# Antibody Fv variants against ORF117 of Acidianus two-tailed virus

The site on ORF117, an uncharacterized protein from Acidianus two-tailed virus, mixes small hydrophobic side chains with polar groups, mostly on loops. A binder has to cover the greasy surface while compensating any polar group that it cuts off from water.

Target sequence: MGVWSVVLYLLNTLIVPFRDERAKFEIERVSAEEAKKIIQMHNSQFVSAIGHSASANALSLLLGVAVPVNRTEVFFNVGDEAIAMALKKRLAEGQVLRTVQELEAVGFDLYYIKRVQ

Starting Fv: VH: QVQLVQSGAEVKKPGASVKVSCKGSGYTSDDYIIHWVRQAPGQRLEWIGEILVVIELPKYNQKFKGRVTLTVDISASTAYMELSSLRSEDTAVYYCARSDRTGGIRAFDIWGQGTLVTVSS VL: DVVMTQSPLSLPVTPGEPASISCRSSQSLPLNNGKSPLNWYLQKPGQSPQLLIYGASKRASGVPDRFSGSGSGTDFTLKISRVEAEDVGVYYCMQTFVGPYTFGQGTKVEIK

All structures and binding outcomes were computed, not measured, and reflect how a structure prediction model rated each interface. Numbering is sequential along each chain rather than by an antibody scheme, and binder residues are marked heavy or light. Each candidate was built on the running best, initially the starting Fv, and replaced it only if predicted binding improved.

1. Heavy Gly104 to Ile, light Leu31 to Asp and light Phe97 to Thr together reduced predicted binding. The isoleucine packed against target Val47, where glycine had only grazed target Pro68. Light 97 still lay against target Gln45, and light 31 had no stable contact in either form. Heavy Ile55 gained packing on target Arg98, but heavy Val54 left target Val96 and heavy Arg106 lost its hydrogen bond to the target Ala66 backbone, which may have outweighed the gains.

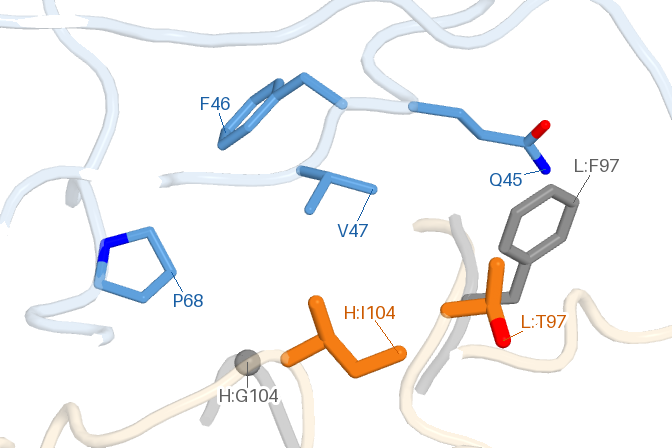
Light Phe97 to Thr and heavy Gly104 to Ile are shown with old side chains gray, new ones orange, and target Gln45, Val47 and Pro68 blue. Each close-up shows one of several predicted models, with close polar atoms joined by dashes; the text follows the consensus of the predictions, so the two can differ.

2. Heavy Arg101 to Asn, Thr102 to Gln and Gly104 to Gln, all in CDR-H3, improved predicted binding and became the running best. Heavy Asn101 gave up the arginine's contacts with target Ala56 and Asn57, but kept hydrogen bonds to the backbone of target Val67 and Val69 and packed against Pro68. Heavy Gln102 rested more fully on target Val69, while heavy Gln104 hydrogen-bonded to the backbone of target Phe46 and Ser48. Amides both donate and accept hydrogen bonds, which plausibly suited these loops, although no single change could be credited.

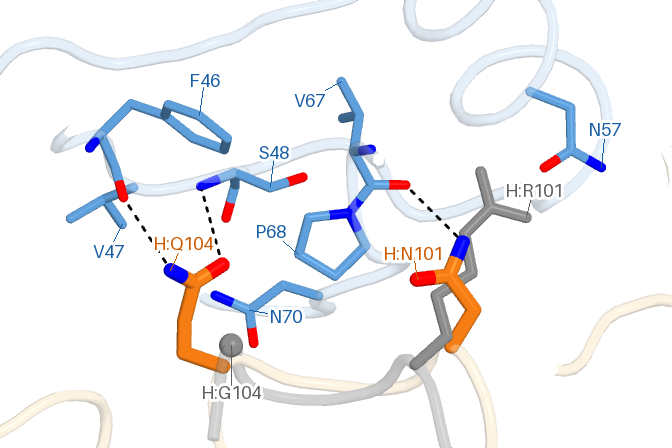
Heavy Arg101 to Asn and Gly104 to Gln appear with target Phe46, Ser48, Asn57 and Val67.

3. The calculation disfavored heavy Gln102 to Ser and Gln104 to Asn with light Asn32 to Tyr. Serine only skimmed target Val69, and asparagine, a methylene shorter than glutamine, lost the bonds to target Phe46 and Ser48. In CDR-L1, the tyrosine traded a hydrogen bond to target Asn70 for packing on Val47. The shorter heavy-chain residues may have lacked reach.

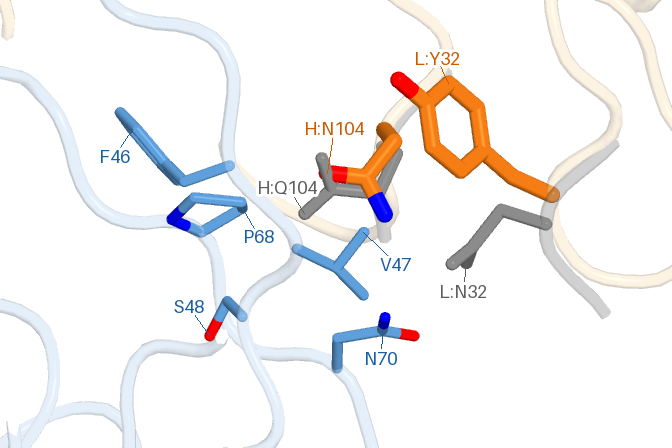
Heavy Gln104 to Asn and light Asn32 to Tyr appear with target Phe46, Val47, Ser48 and Asn70.

4. Heavy Gly103 to Asp and Gln104 to Ile, with light Asn32 to Tyr, had a negative predicted effect. Heavy 103 lost its backbone hydrogen bond with target Val69, and heavy Asn101 let go of target Val67 and Pro68. Isoleucine replaced the glutamine's bonds with packing on target Pro68 and Asn70, while the tyrosine made only glancing contact. The pattern suggested that CDR-H3 had shifted.

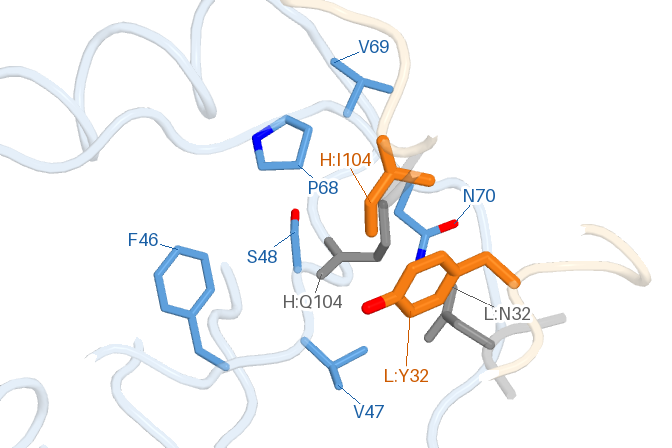
Heavy Gln104 to Ile and light Asn32 to Tyr are drawn with target Val47, Pro68 and Asn70.

5. Light Asn32 to Tyr alone was predicted to boost binding and was carried forward. The hydrogen bond to target Asn70 disappeared and the ring merely brushed target Val47, so the contacts did not explain the gain. The result did point to the heavy-chain changes as the liabilities in candidates 3 and 4.

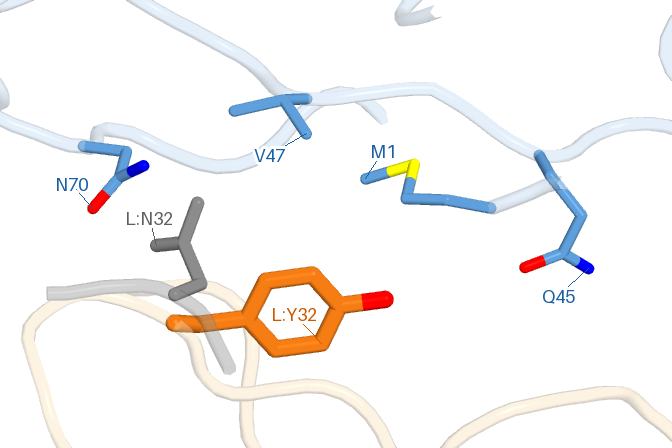
Light Asn32 to Tyr is shown with target Gln45, Val47 and Asn70.

6. With heavy Asp30 to Glu, heavy Gln104 to Asn and light Val98 to Gln, predicted binding was reduced. Heavy 30 kept its salt bridge to target Arg98, and light 98 still packed against target Gln45. Heavy Asn104 again missed the backbone of target Phe46 and Ser48, a likely cost, though light Asn33 also lost hydrogen bonds to target Asn70 and Thr72.

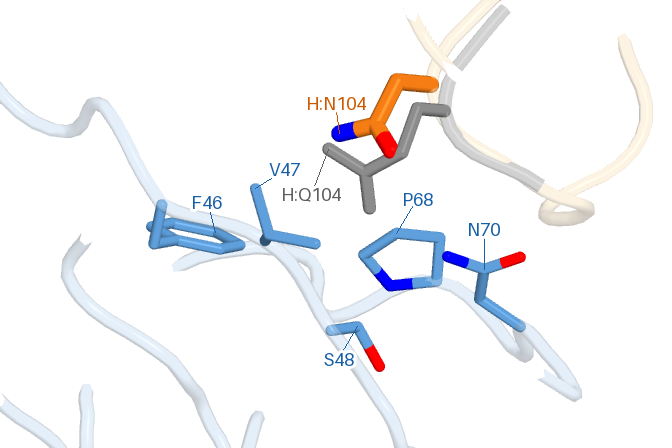
Heavy Gln104 to Asn appears with target Phe46, Ser48, Pro68 and Asn70.

7. Heavy Gly103 to Leu and Arg106 to Tyr were predicted to diminish binding greatly. The glycine had paired its backbone with target Val69, while the arginine had lightly touched target Ala66 and Pro68. The new complex could not be placed reliably. One possibility was that the close backbone pairing left no room for leucine.

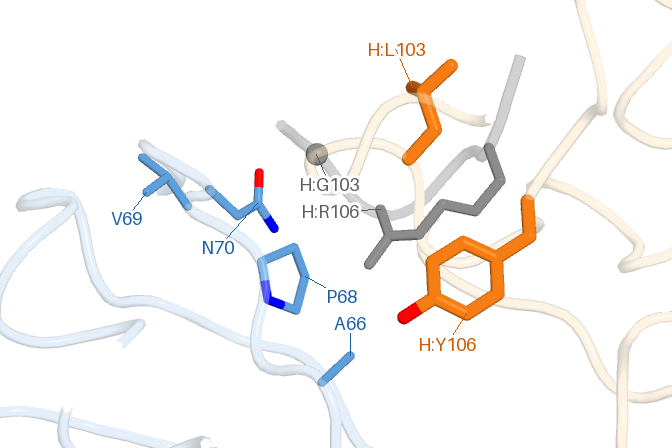
Heavy Gly103 to Leu and Arg106 to Tyr are drawn with target Ala66, Pro68 and Val69.

8. Heavy Leu57 to Gln, Gln102 to Tyr and Gly103 to Asn were strongly disfavored by the calculation. The leucine, in CDR-H2, had covered target Ser60, Gly64 and Val65, and the other two residues had held target Val69. No trustworthy pose emerged, perhaps because two parts of the interface were disturbed at once.

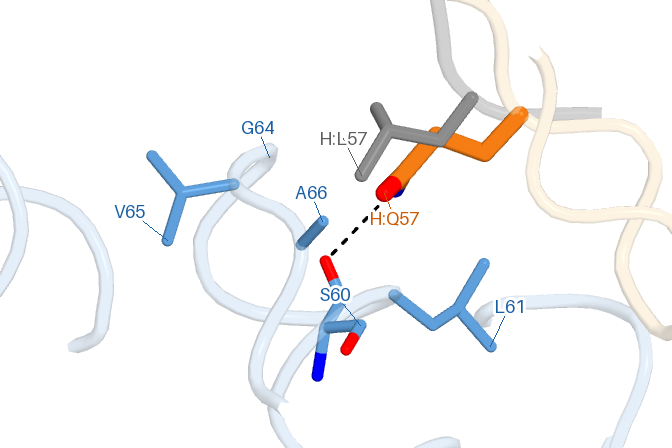
Heavy Leu57 to Gln is shown with target Ser60, Gly64 and Val65.

9. For heavy Glu50 to Val, Leu57 to Ser and Gln104 to Ser, the predicted effect was strongly negative. The glutamate had made only marginal contact with target Ala66. Small serines probably could replace neither the leucine's packing nor the glutamine's reach to the target backbone, but the pose was too uncertain to tell.

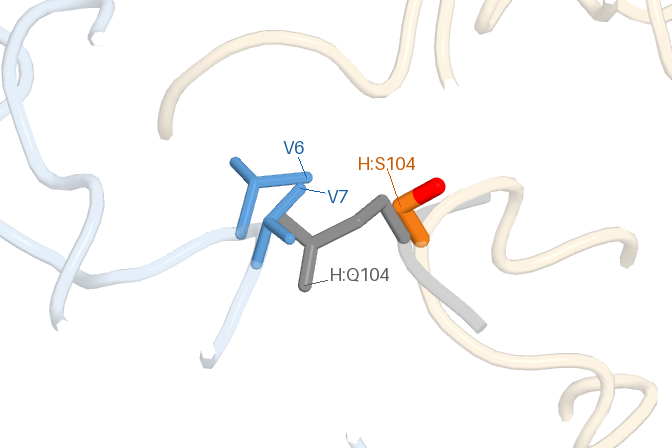
Heavy Gln104 to Ser appears with target Val6 and Val7, the old binder overlaid on the new pose.

10. Heavy Ala107 to Ile and light Val98 to Gln were favored by the calculation, and both entered the running best. Heavy 107 had no persistent target contact before or after, and light 98 loosened its contact with target Gln45. Heavy Gln104 gained packing on target Val47, while light Asn33 lost its bond to target Asn70. The isoleucine may have supported the shape of CDR-H3, but direct contacts offered little explanation.

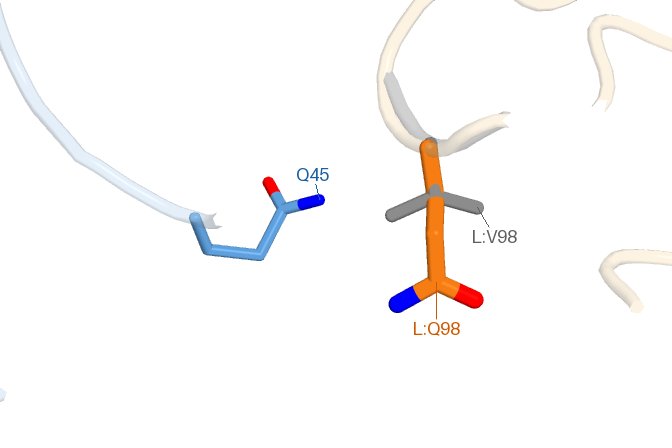
Light Val98 to Gln is drawn with target Gln45.

11. Heavy Asp30 to Glu left predicted binding essentially unchanged and was not kept. Either acid at this CDR-H1 position formed the salt bridge with target Arg98, so the extra length appeared to be tolerated. New contacts elsewhere, including a hydrogen bond from heavy Asp31 to target Ser53, brought no evident benefit.

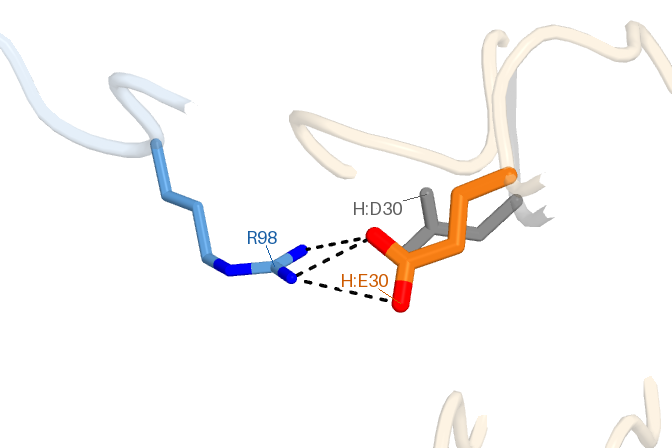
Heavy Asp30 to Glu is shown with target Arg98.

12. Heavy Asn101 to Arg, Gln102 to Arg and Gln104 to Ile sharply reduced predicted binding. Heavy Arg101 added hydrogen bonds to target Ala56, Asn57 and Ser60 but left Pro68, and heavy Arg102 still lay on target Val69. The isoleucine kept the packing on target Val47 without the glutamine's backbone bonds. That loss, or the adjacent positive charges, may have outweighed the added contacts.

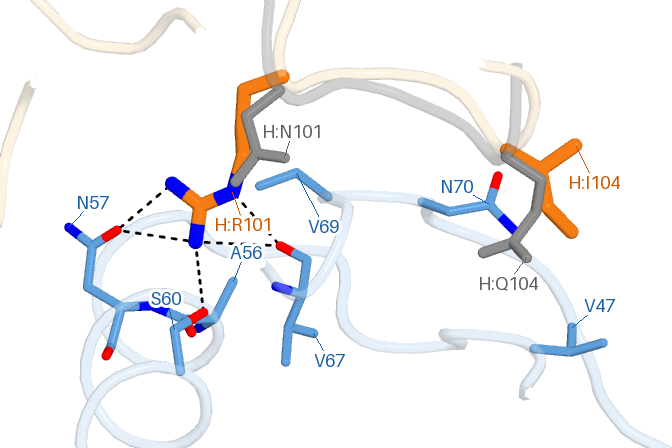
Heavy Asn101 to Arg and Gln104 to Ile appear with target Val47, Ala56, Asn57 and Ser60.

13. Heavy Lys59 to Thr with light Gln98 to Asn was about neutral in the calculation, so the running best stood. The lysine's faint contact with target Ser44 vanished, and the asparagine turned a loose contact with target Gln45 into a hydrogen bond. Heavy Leu52 came off target Ala66. These effects were presumably small or offsetting.

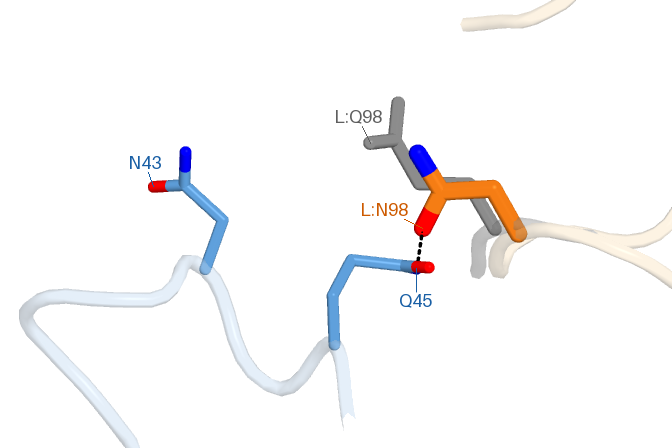
Light Gln98 to Asn is drawn with target Asn43 and Gln45.

14. After heavy Asp30 to Gln and light Phe97 to Gln, predicted binding was much the same, and neither was retained. The salt bridge to target Arg98 became a hydrogen bond. In CDR-L3, the glutamine hydrogen-bonded to target Gln45, replacing the phenylalanine's packing and backbone bond. Neither the charge nor the ring seemed essential when a polar contact remained.

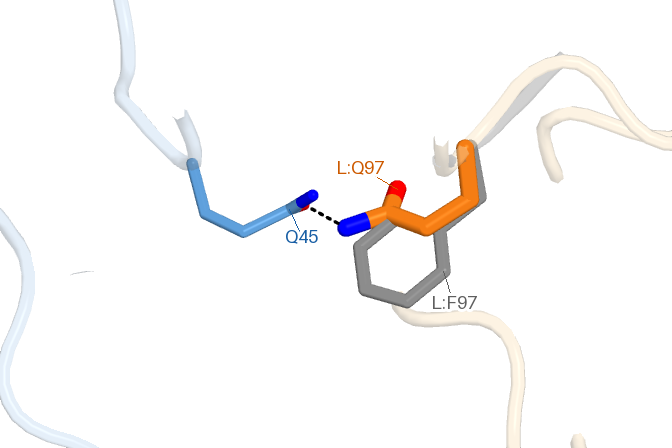
Light Phe97 to Gln is shown with target Gln45.

15. Heavy Gly103 to Ser and Gln104 to Ile had a large negative predicted effect. Even a small serine came with loss of the backbone pairing to target Val69. The isoleucine lay against target Pro68 and Asn70 instead of engaging Phe46 through Ser48, and heavy Asn101 lost its packing on target Pro68. As in candidate 4, hydrophobic contact apparently could not replace backbone hydrogen bonds.

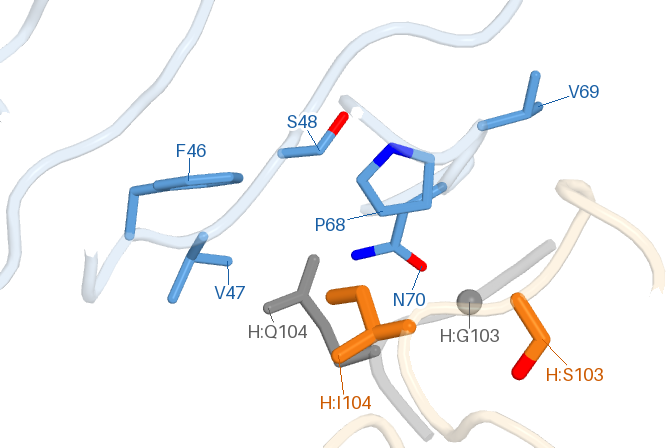
Heavy Gly103 to Ser and Gln104 to Ile appear with target Phe46, Pro68, Val69 and Asn70.

16. The calculation strongly disfavored heavy Glu50 to Ile with Val54 to Tyr. The valine's backbone had hydrogen-bonded to target Arg98, and the glutamate had sat at the edge of target Ala66. With no dependable pose, the cause stayed open: a bulky ring or the loss of the acid might each have unsettled CDR-H2.

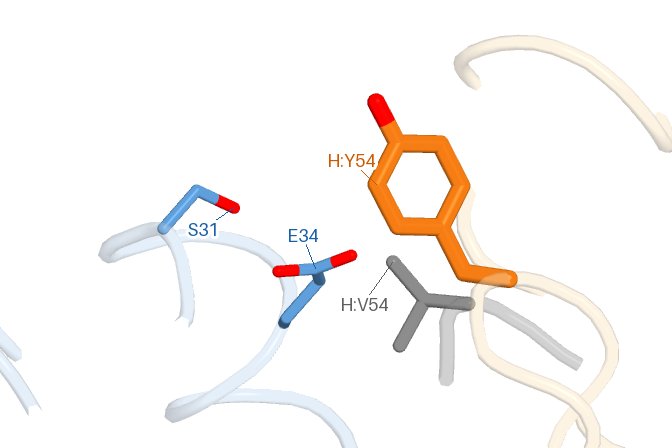
Heavy Val54 to Tyr appears with target Ser31 and Glu34, the old binder overlaid on the new pose.

17. Heavy Asp30 to Glu and Gln102 to Glu were predicted to diminish binding. The salt bridge to target Arg98 survived, but heavy Glu102 only grazed target Val69 and formed no salt bridge with nearby target Arg71. Heavy Gln104 also lost its packing on target Val47. Since the first change was neutral alone, the likely cause was a charge where the neutral amide had lain against valine.

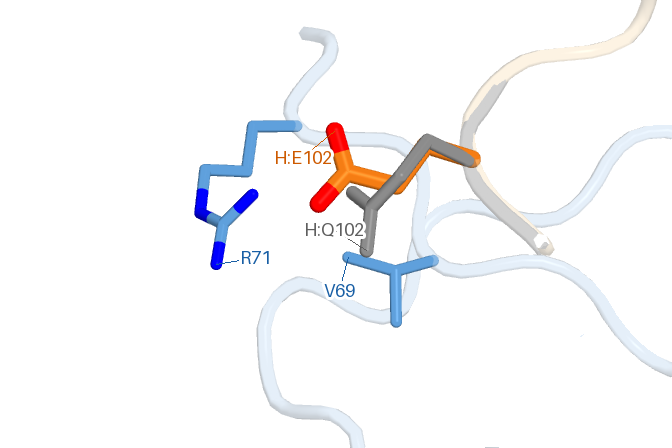
Heavy Gln102 to Glu is drawn with target Val69 and Arg71.

18. Heavy Asp30 to Glu, Gln102 to Ser and Gln104 to Leu reduced predicted binding. The salt bridge persisted, but serine gave up most of the contact with target Val69. Leucine packed against target Asn70 and left Phe46 through Ser48. It is close to glutamine in size but has no side-chain hydrogen-bonding groups, suggesting that bulk was not enough.

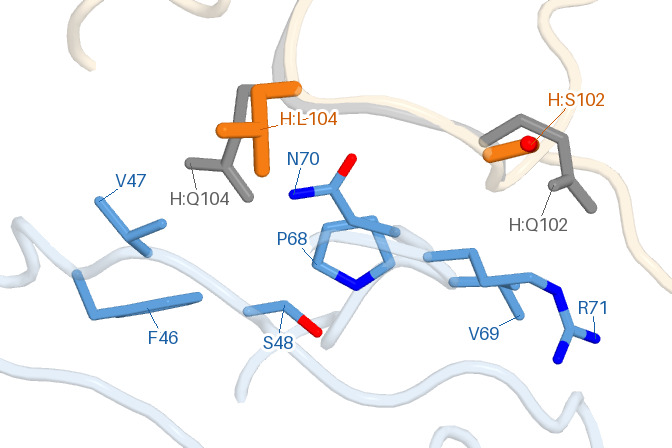
Heavy Gln104 to Leu and Gln102 to Ser are shown with target Phe46, Ser48, Val69 and Asn70.

19. With heavy Asp30 to Glu, Gln102 to Ser and Gln104 to Asn, predicted binding fell steeply. The salt bridge again held, and serine again scarcely reached target Val69. Asparagine bonded to target Asn70 and the Ser48 backbone but missed Phe46. Packing was also lost from heavy Leu52, heavy Asn101 and light Phe97, so the shorter amide may have made its bonds at the expense of the wider fit.

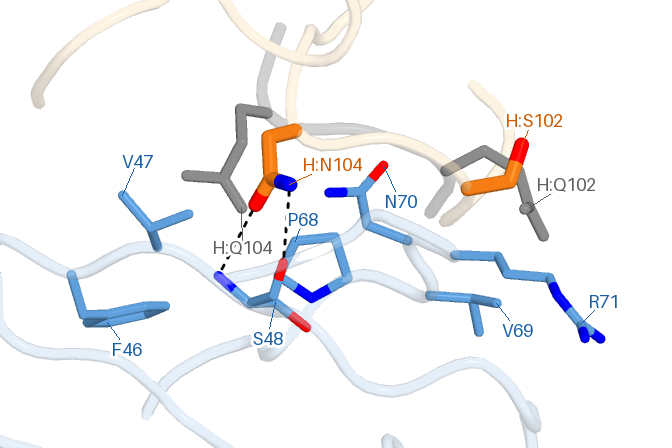
Heavy Gln104 to Asn and Gln102 to Ser appear with target Phe46, Ser48, Val69 and Asn70.

Candidate 10 was the best overall, with a confidently modelled interface and predicted binding far better than at the start. It carried heavy Asn101, Gln102, Gln104 and Ile107, together with light Tyr32 and Gln98.

Final Fv: VH: QVQLVQSGAEVKKPGASVKVSCKGSGYTSDDYIIHWVRQAPGQRLEWIGEILVVIELPKYNQKFKGRVTLTVDISASTAYMELSSLRSEDTAVYYCARSDNQGQIRIFDIWGQGTLVTVSS VL: DVVMTQSPLSLPVTPGEPASISCRSSQSLPLYNGKSPLNWYLQKPGQSPQLLIYGASKRASGVPDRFSGSGSGTDFTLKISRVEAEDVGVYYCMQTFQGPYTFGQGTKVEIK

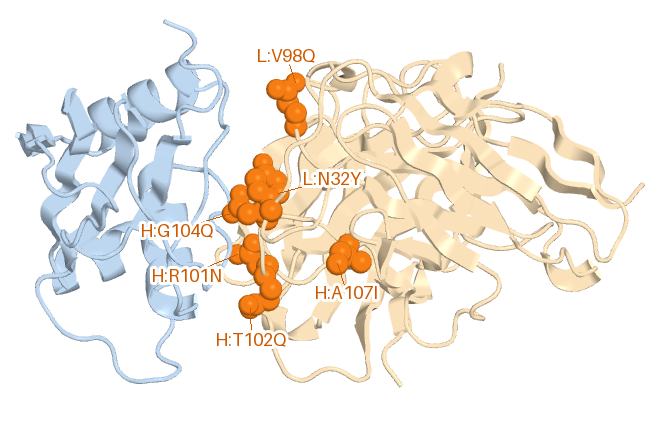
The whole final complex is shown with the target pale blue, the binder pale orange and side chains that differ from the start as orange spheres.

The predictions favored a CDR-H3 that hydrogen-bonded to the backbone of the target's loops. That meant asparagine at heavy 101 against target Val67 through Val69, neutral glutamine at heavy 102 over target Val69, glycine at heavy 103 for backbone pairing, and glutamine at heavy 104 to reach target Phe46 and Ser48. Every candidate that replaced one of these fared worse, though always with other changes present.

In CDR-H2, the favored design kept aliphatic heavy Leu52, Ile55 and Leu57 over the target patch from Ser60 to Ala66. Tyrosine was preferred to asparagine at light 32. The contacts from heavy 30 to target Arg98 and from light 97 and 98 to target Gln45 were more permissive and accepted polar alternatives. The calculation argued against any side chain at heavy 103, shorter or purely hydrophobic residues at heavy 104, and small or charged ones at heavy 102. Less specifically, it disfavored combinations that restored arginine at heavy 101, made heavy 57 polar or made heavy 50 hydrophobic.